# Designing a minibinder against a fungal thioesterase domain

This site on a thioesterase domain-containing protein from leotiomyceta poses a mixed chemical problem. Its strands expose hydrophobic side chains beside positively charged residues and polar backbone groups, and a binder must cover the greasy parts without leaving polar atoms buried and unpaired. All structures and outcomes here are computed predictions, and none comes from an assay.

Target: MLGLDIAAKRKRVISDYPYRLEYRTRWSDNDVFGHMNNPYYGVLCDSVANQYLIERCGYTMHKSPQAAIIAHTYFDYFGSVEYPGVIEVGLRVARLGKSSVLYEVGIFKKGEPQVKAVGGSMHVWVSNDQGVLGRPTPEGMPAHVRRGYEALMEPGALSGEGGKEDEGKRKAKL

Starting binder, 70 residues: GFKLVKQFYHNGYVYDVWADEEEPGMYLVLVFEAPDENYDSNKLLLVDFYLAFSEEEAERFVDDFIRRQQ

Folding the sequences together gives this model.
């Protein structure tokens, strides 16, 4: 399963991702070998997902009765990015349940078609009482959040592309 | 959504196992710190969680967590 997923992930293009964050790299993003330090890929993943929720879905973490826990995270690397440069961080939703979401992030150098990394995360929405996290609820994630995720499920939901190729990822090894 | 399959208290912790009704074979394990066996479910502190892809894997995580606390 993971081997087939890796081959499919290498073929990702920016148009697979309905939402994008443009990021101009900084000197401090590079490690001693002149390429983006691996932890910063996770920061970009977290950044694009939260930016989407805040800016497009109106999510207010401090006041929401529900919040997401990160139940699973992954990255596959096909090349590097570095300072100086501009990258595009694409976000899509590969699978959406009542309380769970599997999203995928594609990282590209601006102007280059080859994806440099594909990562993502499985989040589970649970109760939130002023930062005290609990259990999944019958209601699941907030309705406005769910609508936002639905808009990211198929880049071609407006055109019919992308999302179906990722069904195999749900059986990743543990 | 998720359906609670198992819940129990053991030595200062409450263990939840939830089955995803939409993804067969997917389980969410939650571990809460609790003061004693008469805990108030609304006052528990979530201290660990794990996503498993079989009931056996979920139970193994719980058993391993319990073993680490001994």
């Amino acid at each position: 399963m993971l081997g087939l997923d890796i081959a499919a992930k290498r073929k990702r293009v920016i148009s697979d991702y309905p939402y994008r964050l443009e990021y101009r790299t900084r000197w401090s993003d590079n490690d001693v070998f002149g390429h983006m330090n691996n932890p910063y890929y996770g920061v970009l993943c977290d950044s694009v997902a939260n930016q989407y929720l805040i800016e497009r879905c109106g999510y207010t973490m401090h006041k929401s009765p529900q919040a997401a826990i990160i139940a699973h995270t992954y990255f596959d690397y096909f090349g590097s990015v570095e300072y100086p440069g501009v990258i595009e961080v694409g976000l899509r939703v590969a699978r959406l349940g009542k309380s769970s979401v599997l999203y995928e992030v594609g990282i590209f150098k601006k102007g280059e078609p080859q994806v440099k990394a594909v990562g993502g995360s499985m989040h589970v929405w649970v109760s939130n009482d002023q930062g005290v996290l609990g259990r999944p609820t019958p209601e699941g994630m907030p309705a406005h959040v769910r609508r936002g995720y639905e808009a990211l499920m198929e880049p071609g939901a407006l055109s019919g592309e992308g999302g179906k190729e990722d069904e195999g990822k749900r059986k990743a090894k543990l | 959504g998720f359906k609670l399959v198992k819940q129990f208290y053991h030595n200062g912790y409450v263990y939840d196992v939830w089955a995803d009704e939409e993804e067969p074979g997917m389980y969410l394990v939650l571990v809460f710190e609790a003061p004693d066996e008469n805990y108030d479910s609304n006052k528990l502190l979530l201290v660990d969680f794990y996503l498993a892809f079989s009931e056996e894997e979920a139970e193994r995580f719980v058993d391993d967590f319990i073993r680490r606390q001994q």

The starting binder presents a four-stranded sheet. Its D16, W18, L30 and F32 gather around target R135, its F2 and L28 rest on target V124 and P136, and its fourth strand meets target I69 to A71. A binder loop carrying E22 and E23 reaches target R95 to K98. Each step alters the incumbent, the best design so far, and substitutions carry forward only when they improve on it.

1. Introduced into the incumbent, F32R and F53L produce a large loss in predicted binding. Binder F32 lies against target G134 and R135, whereas F53 has no steady partner. The variant cannot be placed reliably. Repulsion between arginines is a plausible cause, but the substitutions are not tested separately.

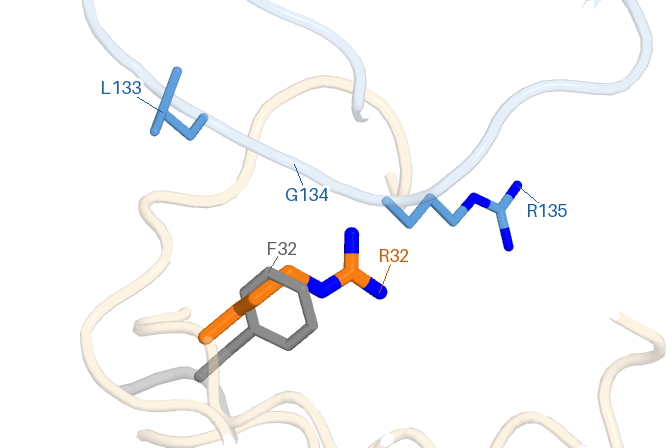
F32R beside target L133, G134 and R135, with the old side chain gray, the new one orange and target residues blue. The close-ups each come from a single predicted structure, whose polar contacts are dashed; the discussion ignores those that don't recur across predictions.

2. With F2L, predicted binding deteriorates relative to the incumbent. In the binder's first strand, F2 covers target S99, V124 and P136. The smaller leucine may fill that space less well in this design, though the variant yields no dependable structure to check.

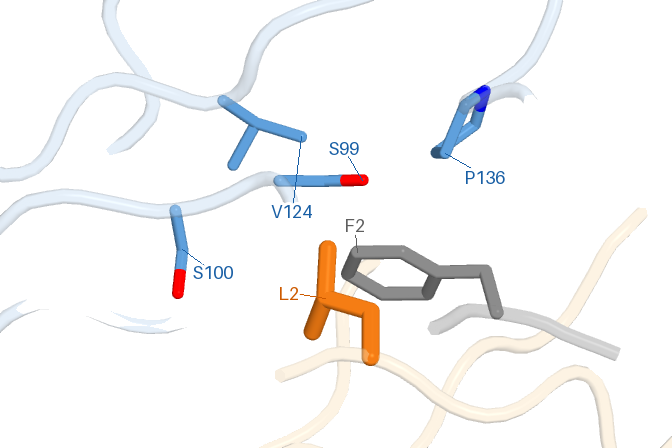
F2L near target S99, S100, V124 and P136.

3. Carrying F2D and E23R, the modelled complex appears far less stable than the incumbent. Its geometry is uncertain, but either substitution could hurt: aspartate brings charge to the nonpolar target V124 and P136, while arginine replaces a salt bridge to target R95 with a like charge.

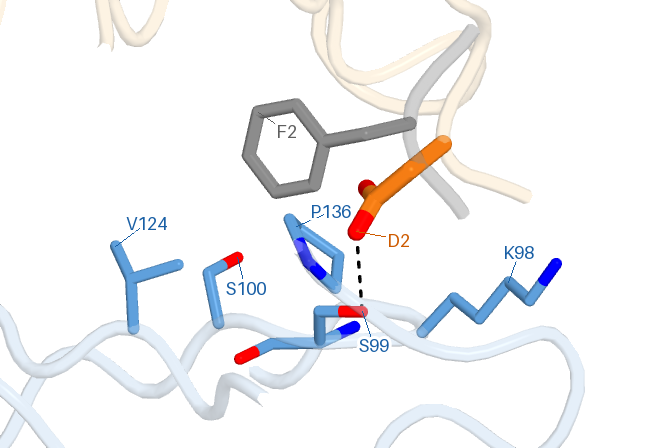
F2D near target K98, S99, V124 and P136.

4. Introduced into the incumbent, E23D and L44V produce no net change in predicted binding. The shorter acid keeps the salt bridge to target R95 but loses its packing there, and binder M26 gains contact with target M122. Either residue at binder position 44 only grazes target V132 and R135.

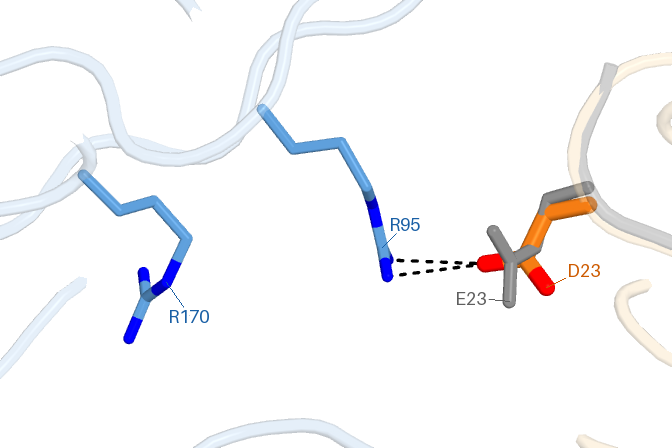
E23D with target R95 and R170.

5. With E23D alone, predicted binding is essentially unchanged. The bridge to target R95 again survives, and binder M26 meets target M122 while binder F49 leaves target A71. The acid's length seems to matter little, and the starting design remains the incumbent.

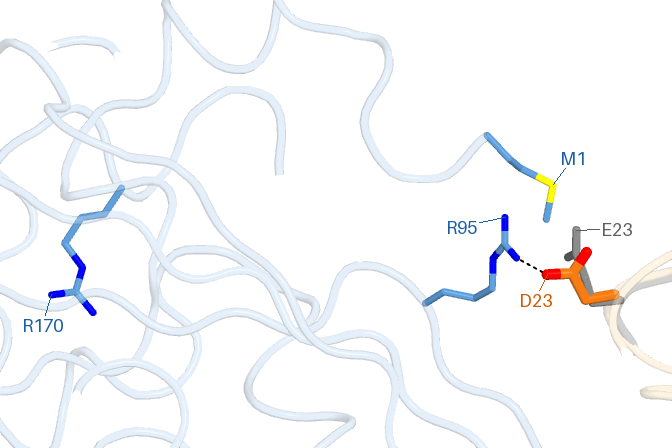
E23D with target M1, R95 and R170.

6. Carrying L30R and E57R, the modelled complex appears far less stable than the incumbent. Binder L30, in the third strand, rests against target R135, while E57, in the helix, has no consistent contact. Crowding positive charges together is again a suspect, although paired substitutions and an unresolved complex leave that unproven.

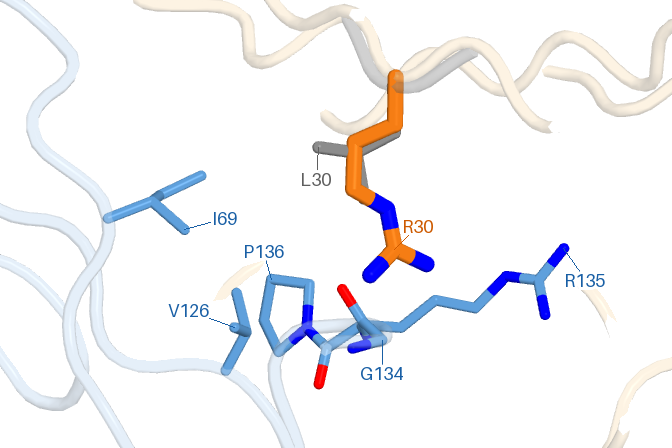
L30R laid onto the earlier design's pose, near target I69, V126 and R135.

7. Introduced into the incumbent, Q7R and F49H produce a loss in predicted binding. Binder Q7 only brushes target R135, whereas F49 lies across target I69, I70 and A71. No trustworthy arrangement emerges for the variant, so the added charge, a poorly fitting histidine or both could be responsible.

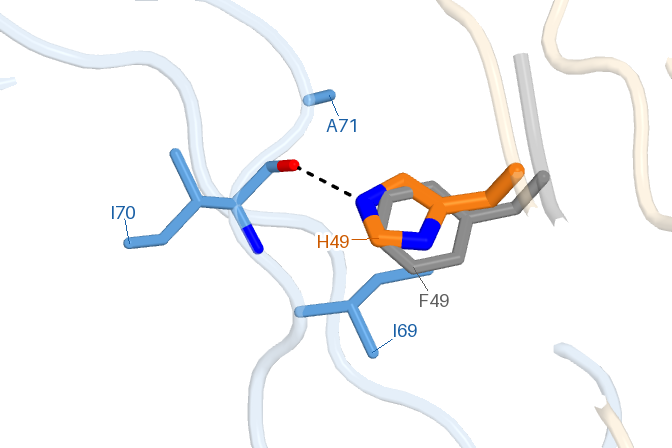
F49H beside target I69, I70 and A71.

8. With D16T and F53M, predicted binding deteriorates sharply. Binder D16, in the second strand, forms a salt bridge with target R135 that neutral threonine cannot reproduce. Since binder F53 has no steady contact, the bridge is the likelier explanation, but D16T is not isolated and the variant's placement is uncertain.

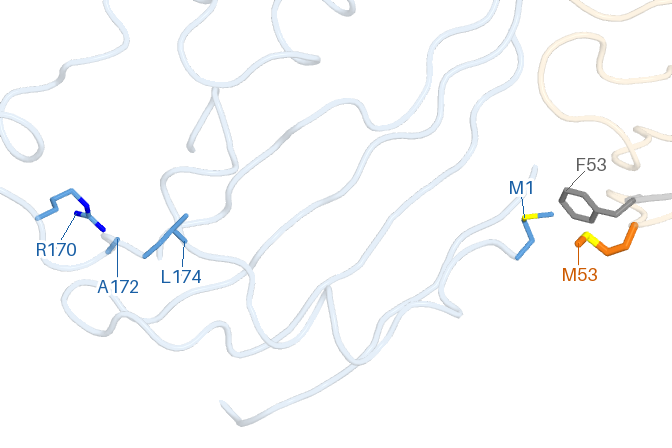
F53M with target M1, R170, A172 and L174.

9. Carrying E23M and S41Q, the modelled complex appears more stable than the incumbent. Binder M23 trades the salt bridge for packing against target R95, L96 and M122. In another loop, where serine hardly reaches target R135, Q41 hydrogen-bonds to it through backbone and side chain. Binder D20 also bonds to target S100, and binder F53 meets target H72. Either substitution could supply the gain, and both carry forward.

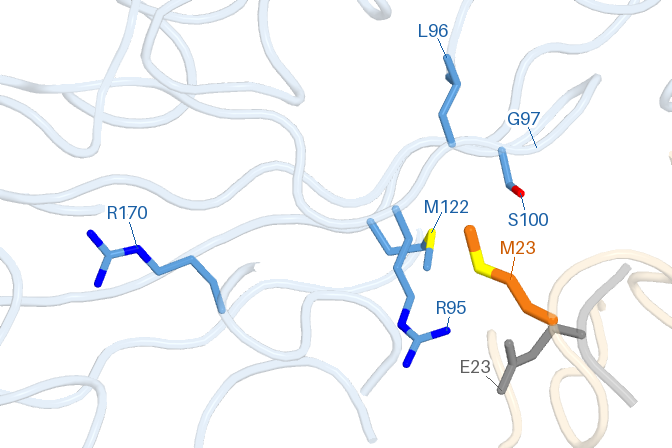
E23M among target R95, L96, S100 and M122.

10. Introduced into the incumbent, Q41P and L51E produce a loss in predicted binding. Proline, which has neither a backbone NH nor a polar side chain, gives up the hydrogen bonds to target R135. Binder E51 loses target H72 and sets a charge against the nonpolar target A71 and M122. Both changes look costly.

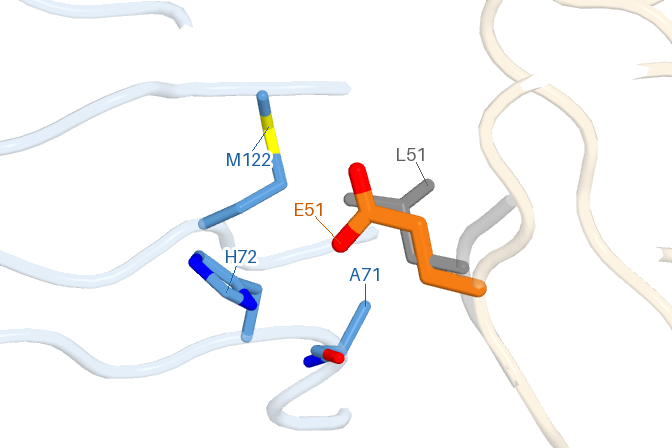
L51E beside target A71, H72 and M122.

11. With M26T, predicted binding stays about level with the incumbent. In the binder's third strand, methionine touches target L2 and M122, while threonine merely skims M122. That packing seems dispensable, but the substitution brings no gain and is not adopted here.

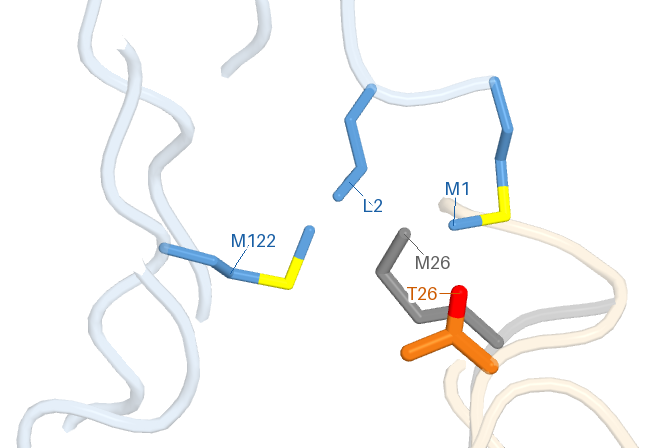
M26T near target M1, L2 and M122.

12. Carrying M26T and F49N, the modelled complex appears more stable than the incumbent. Binder T26 has no steady contact. N49 leaves target A71, stays against I69 and adds a hydrogen bond to the target's I70 backbone. Among other shifts, binder L46 reaches target I69 and binder D20 releases target S100. Because M26T alone is neutral, F49N probably drives the gain by satisfying a backbone polar group. Both substitutions carry forward.

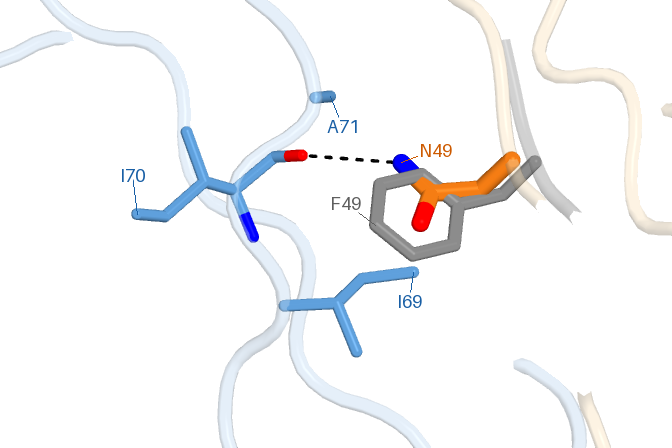
F49N beside target I69, I70 and A71.

13. Introduced into the incumbent, E22D produces a gain in predicted binding and is kept. Aspartate retains the contact with target G97 and the hydrogen bond to the target's K98 backbone, though its own backbone no longer bonds to target R95. Binder D20 regains target S100, and binder M23 shifts from target L2 to S100 and V101. The shorter side chain may let the whole loop seat better.

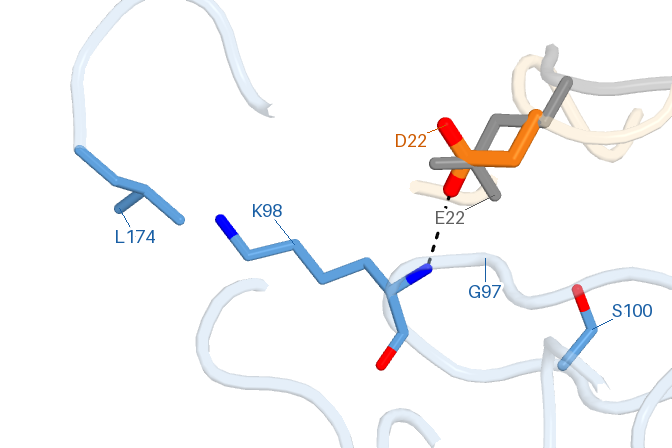
E22D near target G97, K98 and S100.

14. With F2M and Q41E, predicted binding is essentially unchanged. Binder M2 keeps target P136 but loses S99, S100 and V124, while binder E41 turns a hydrogen bond with target R135 into a salt bridge. The effects may cancel or may both be small, and the incumbent stays.

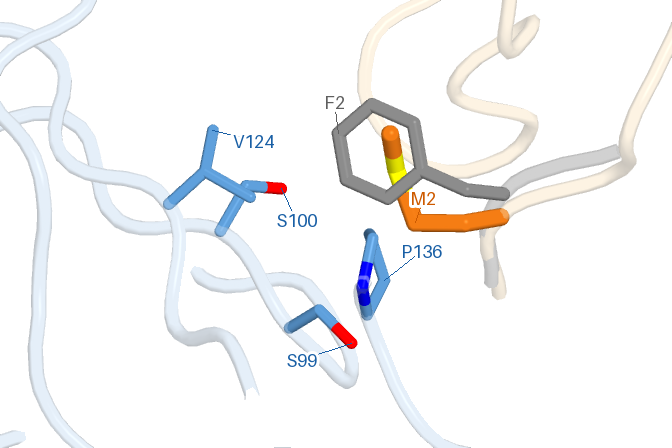
F2M near target S99, S100, V124 and P136.

15. Carrying D22S, the modelled complex appears less stable than the incumbent. Serine hydrogen-bonds to target S100 but abandons target G97 and the K98 backbone. Both acids hold those contacts, suggesting that this grip, perhaps helped by negative charge near the lysine, is worth more than the replacement bond.

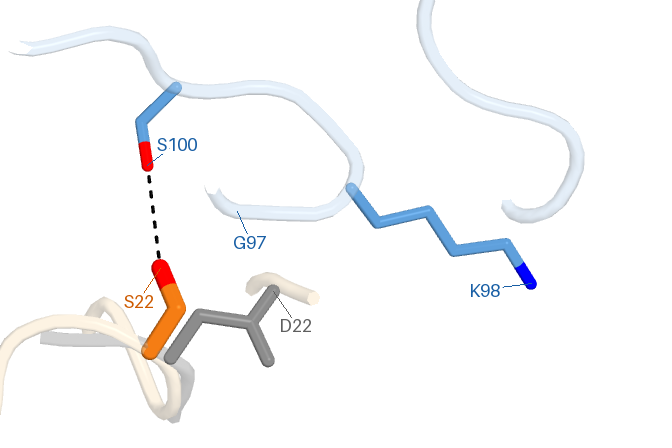
D22S near target G97, K98 and S100.

16. Introduced into the incumbent, F2L produces no net change in predicted binding and is not kept. Leucine holds target V124 and P136 while losing S99 and S100. The same substitution is harmful in step 2, so contacts gained since then may make the ring less necessary. A substitution's value depends on its background.

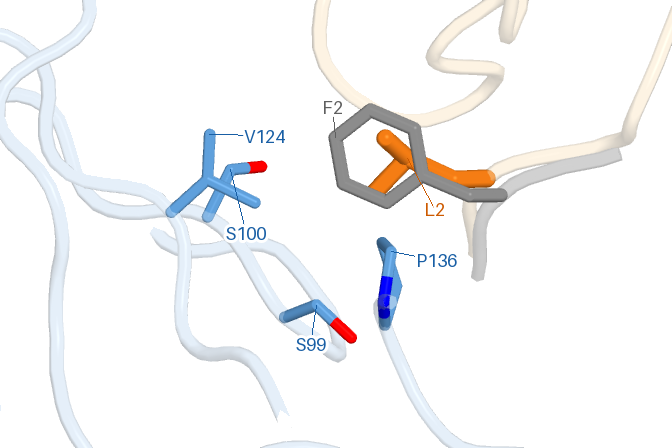
F2L with target S99, S100, V124 and P136.

17. With N49M, predicted binding deteriorates relative to the incumbent. Methionine still lies against target I69 but loses the hydrogen bond to the I70 backbone. This supports the inference that a well-placed amide offers more here than hydrophobic bulk.

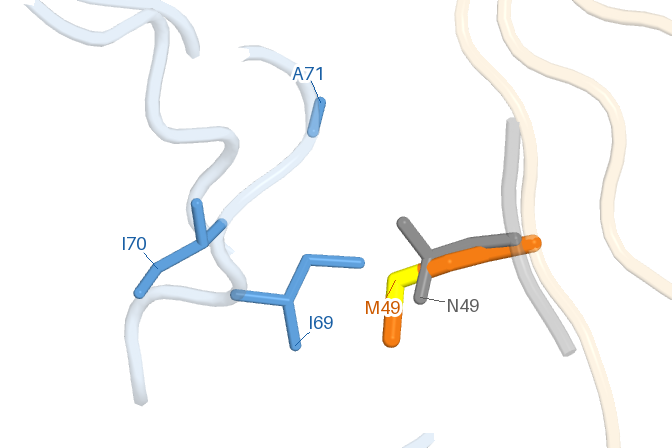
N49M beside target I69, I70 and A71.

18. Carrying L28M and L30H, the modelled complex appears far less stable than the incumbent. These third-strand binder leucines contact target V124 and R135 respectively, and the variant has no credible docked arrangement. A flexible methionine or a polar ring could disturb this packing, but their effects cannot be separated.

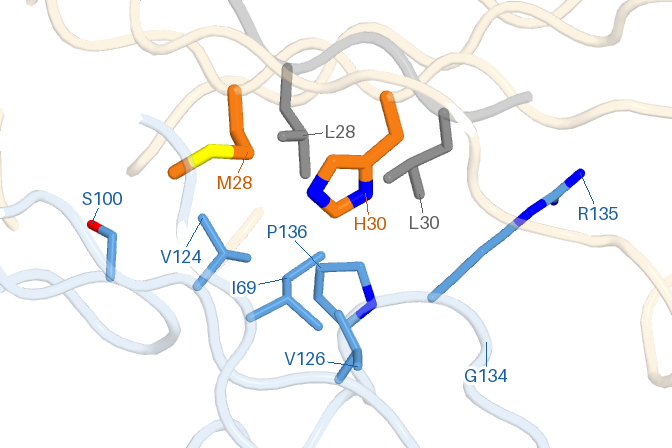
L28M and L30H among target I69, V124, V126, R135 and P136.

The best design overall comes from step 13 and carries E22D, E23M, M26T, S41Q and F49N. It is predicted to bind far better than the start, with a confidently modelled interface.

Final binder: GFKLVKQFYHNGYVYDVWADEDMPGTYLVLVFEAPDENYDQNKLLLVDNYLAFSEEEAERFVDDFIRRQQ

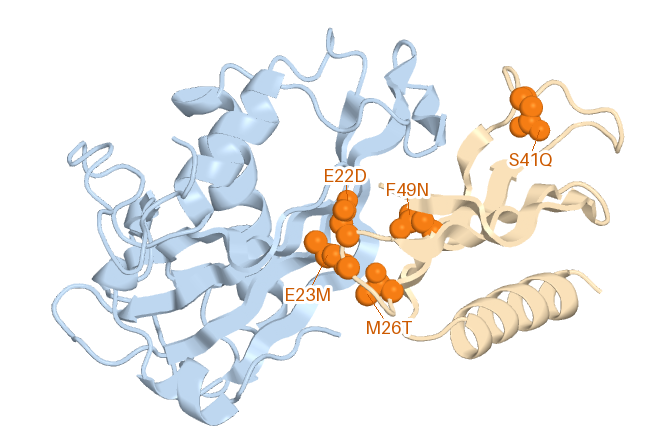
The final complex, with the target pale blue, the binder pale orange and side chains that differ from the start as orange spheres.

The predictions favor a binder that surrounds target R135, using an acid at binder position 16, hydrophobic W18, L30 and F32, and a polar partner such as glutamine at 41. Along target I69 to H72, they favor nonpolar packing from binder L46, L51 and F53, with asparagine at 49 bonding to the target backbone. Near target R95 to V101, they favor binder D22 alongside D20 and the packing side chain of M23. Binder positions 2 and 28 supply hydrophobic cover for target V124, although position 2 need not be aromatic in the final background.

The predictions argue against serine at binder position 22 and methionine at 49. Less certainly, since the evidence comes from paired substitutions, they favor keeping the binder's D16 salt bridge and third-strand leucines, and avoiding positive charge near target R135, proline at binder position 41 and acids at the hydrophobic binder positions 2 and 51.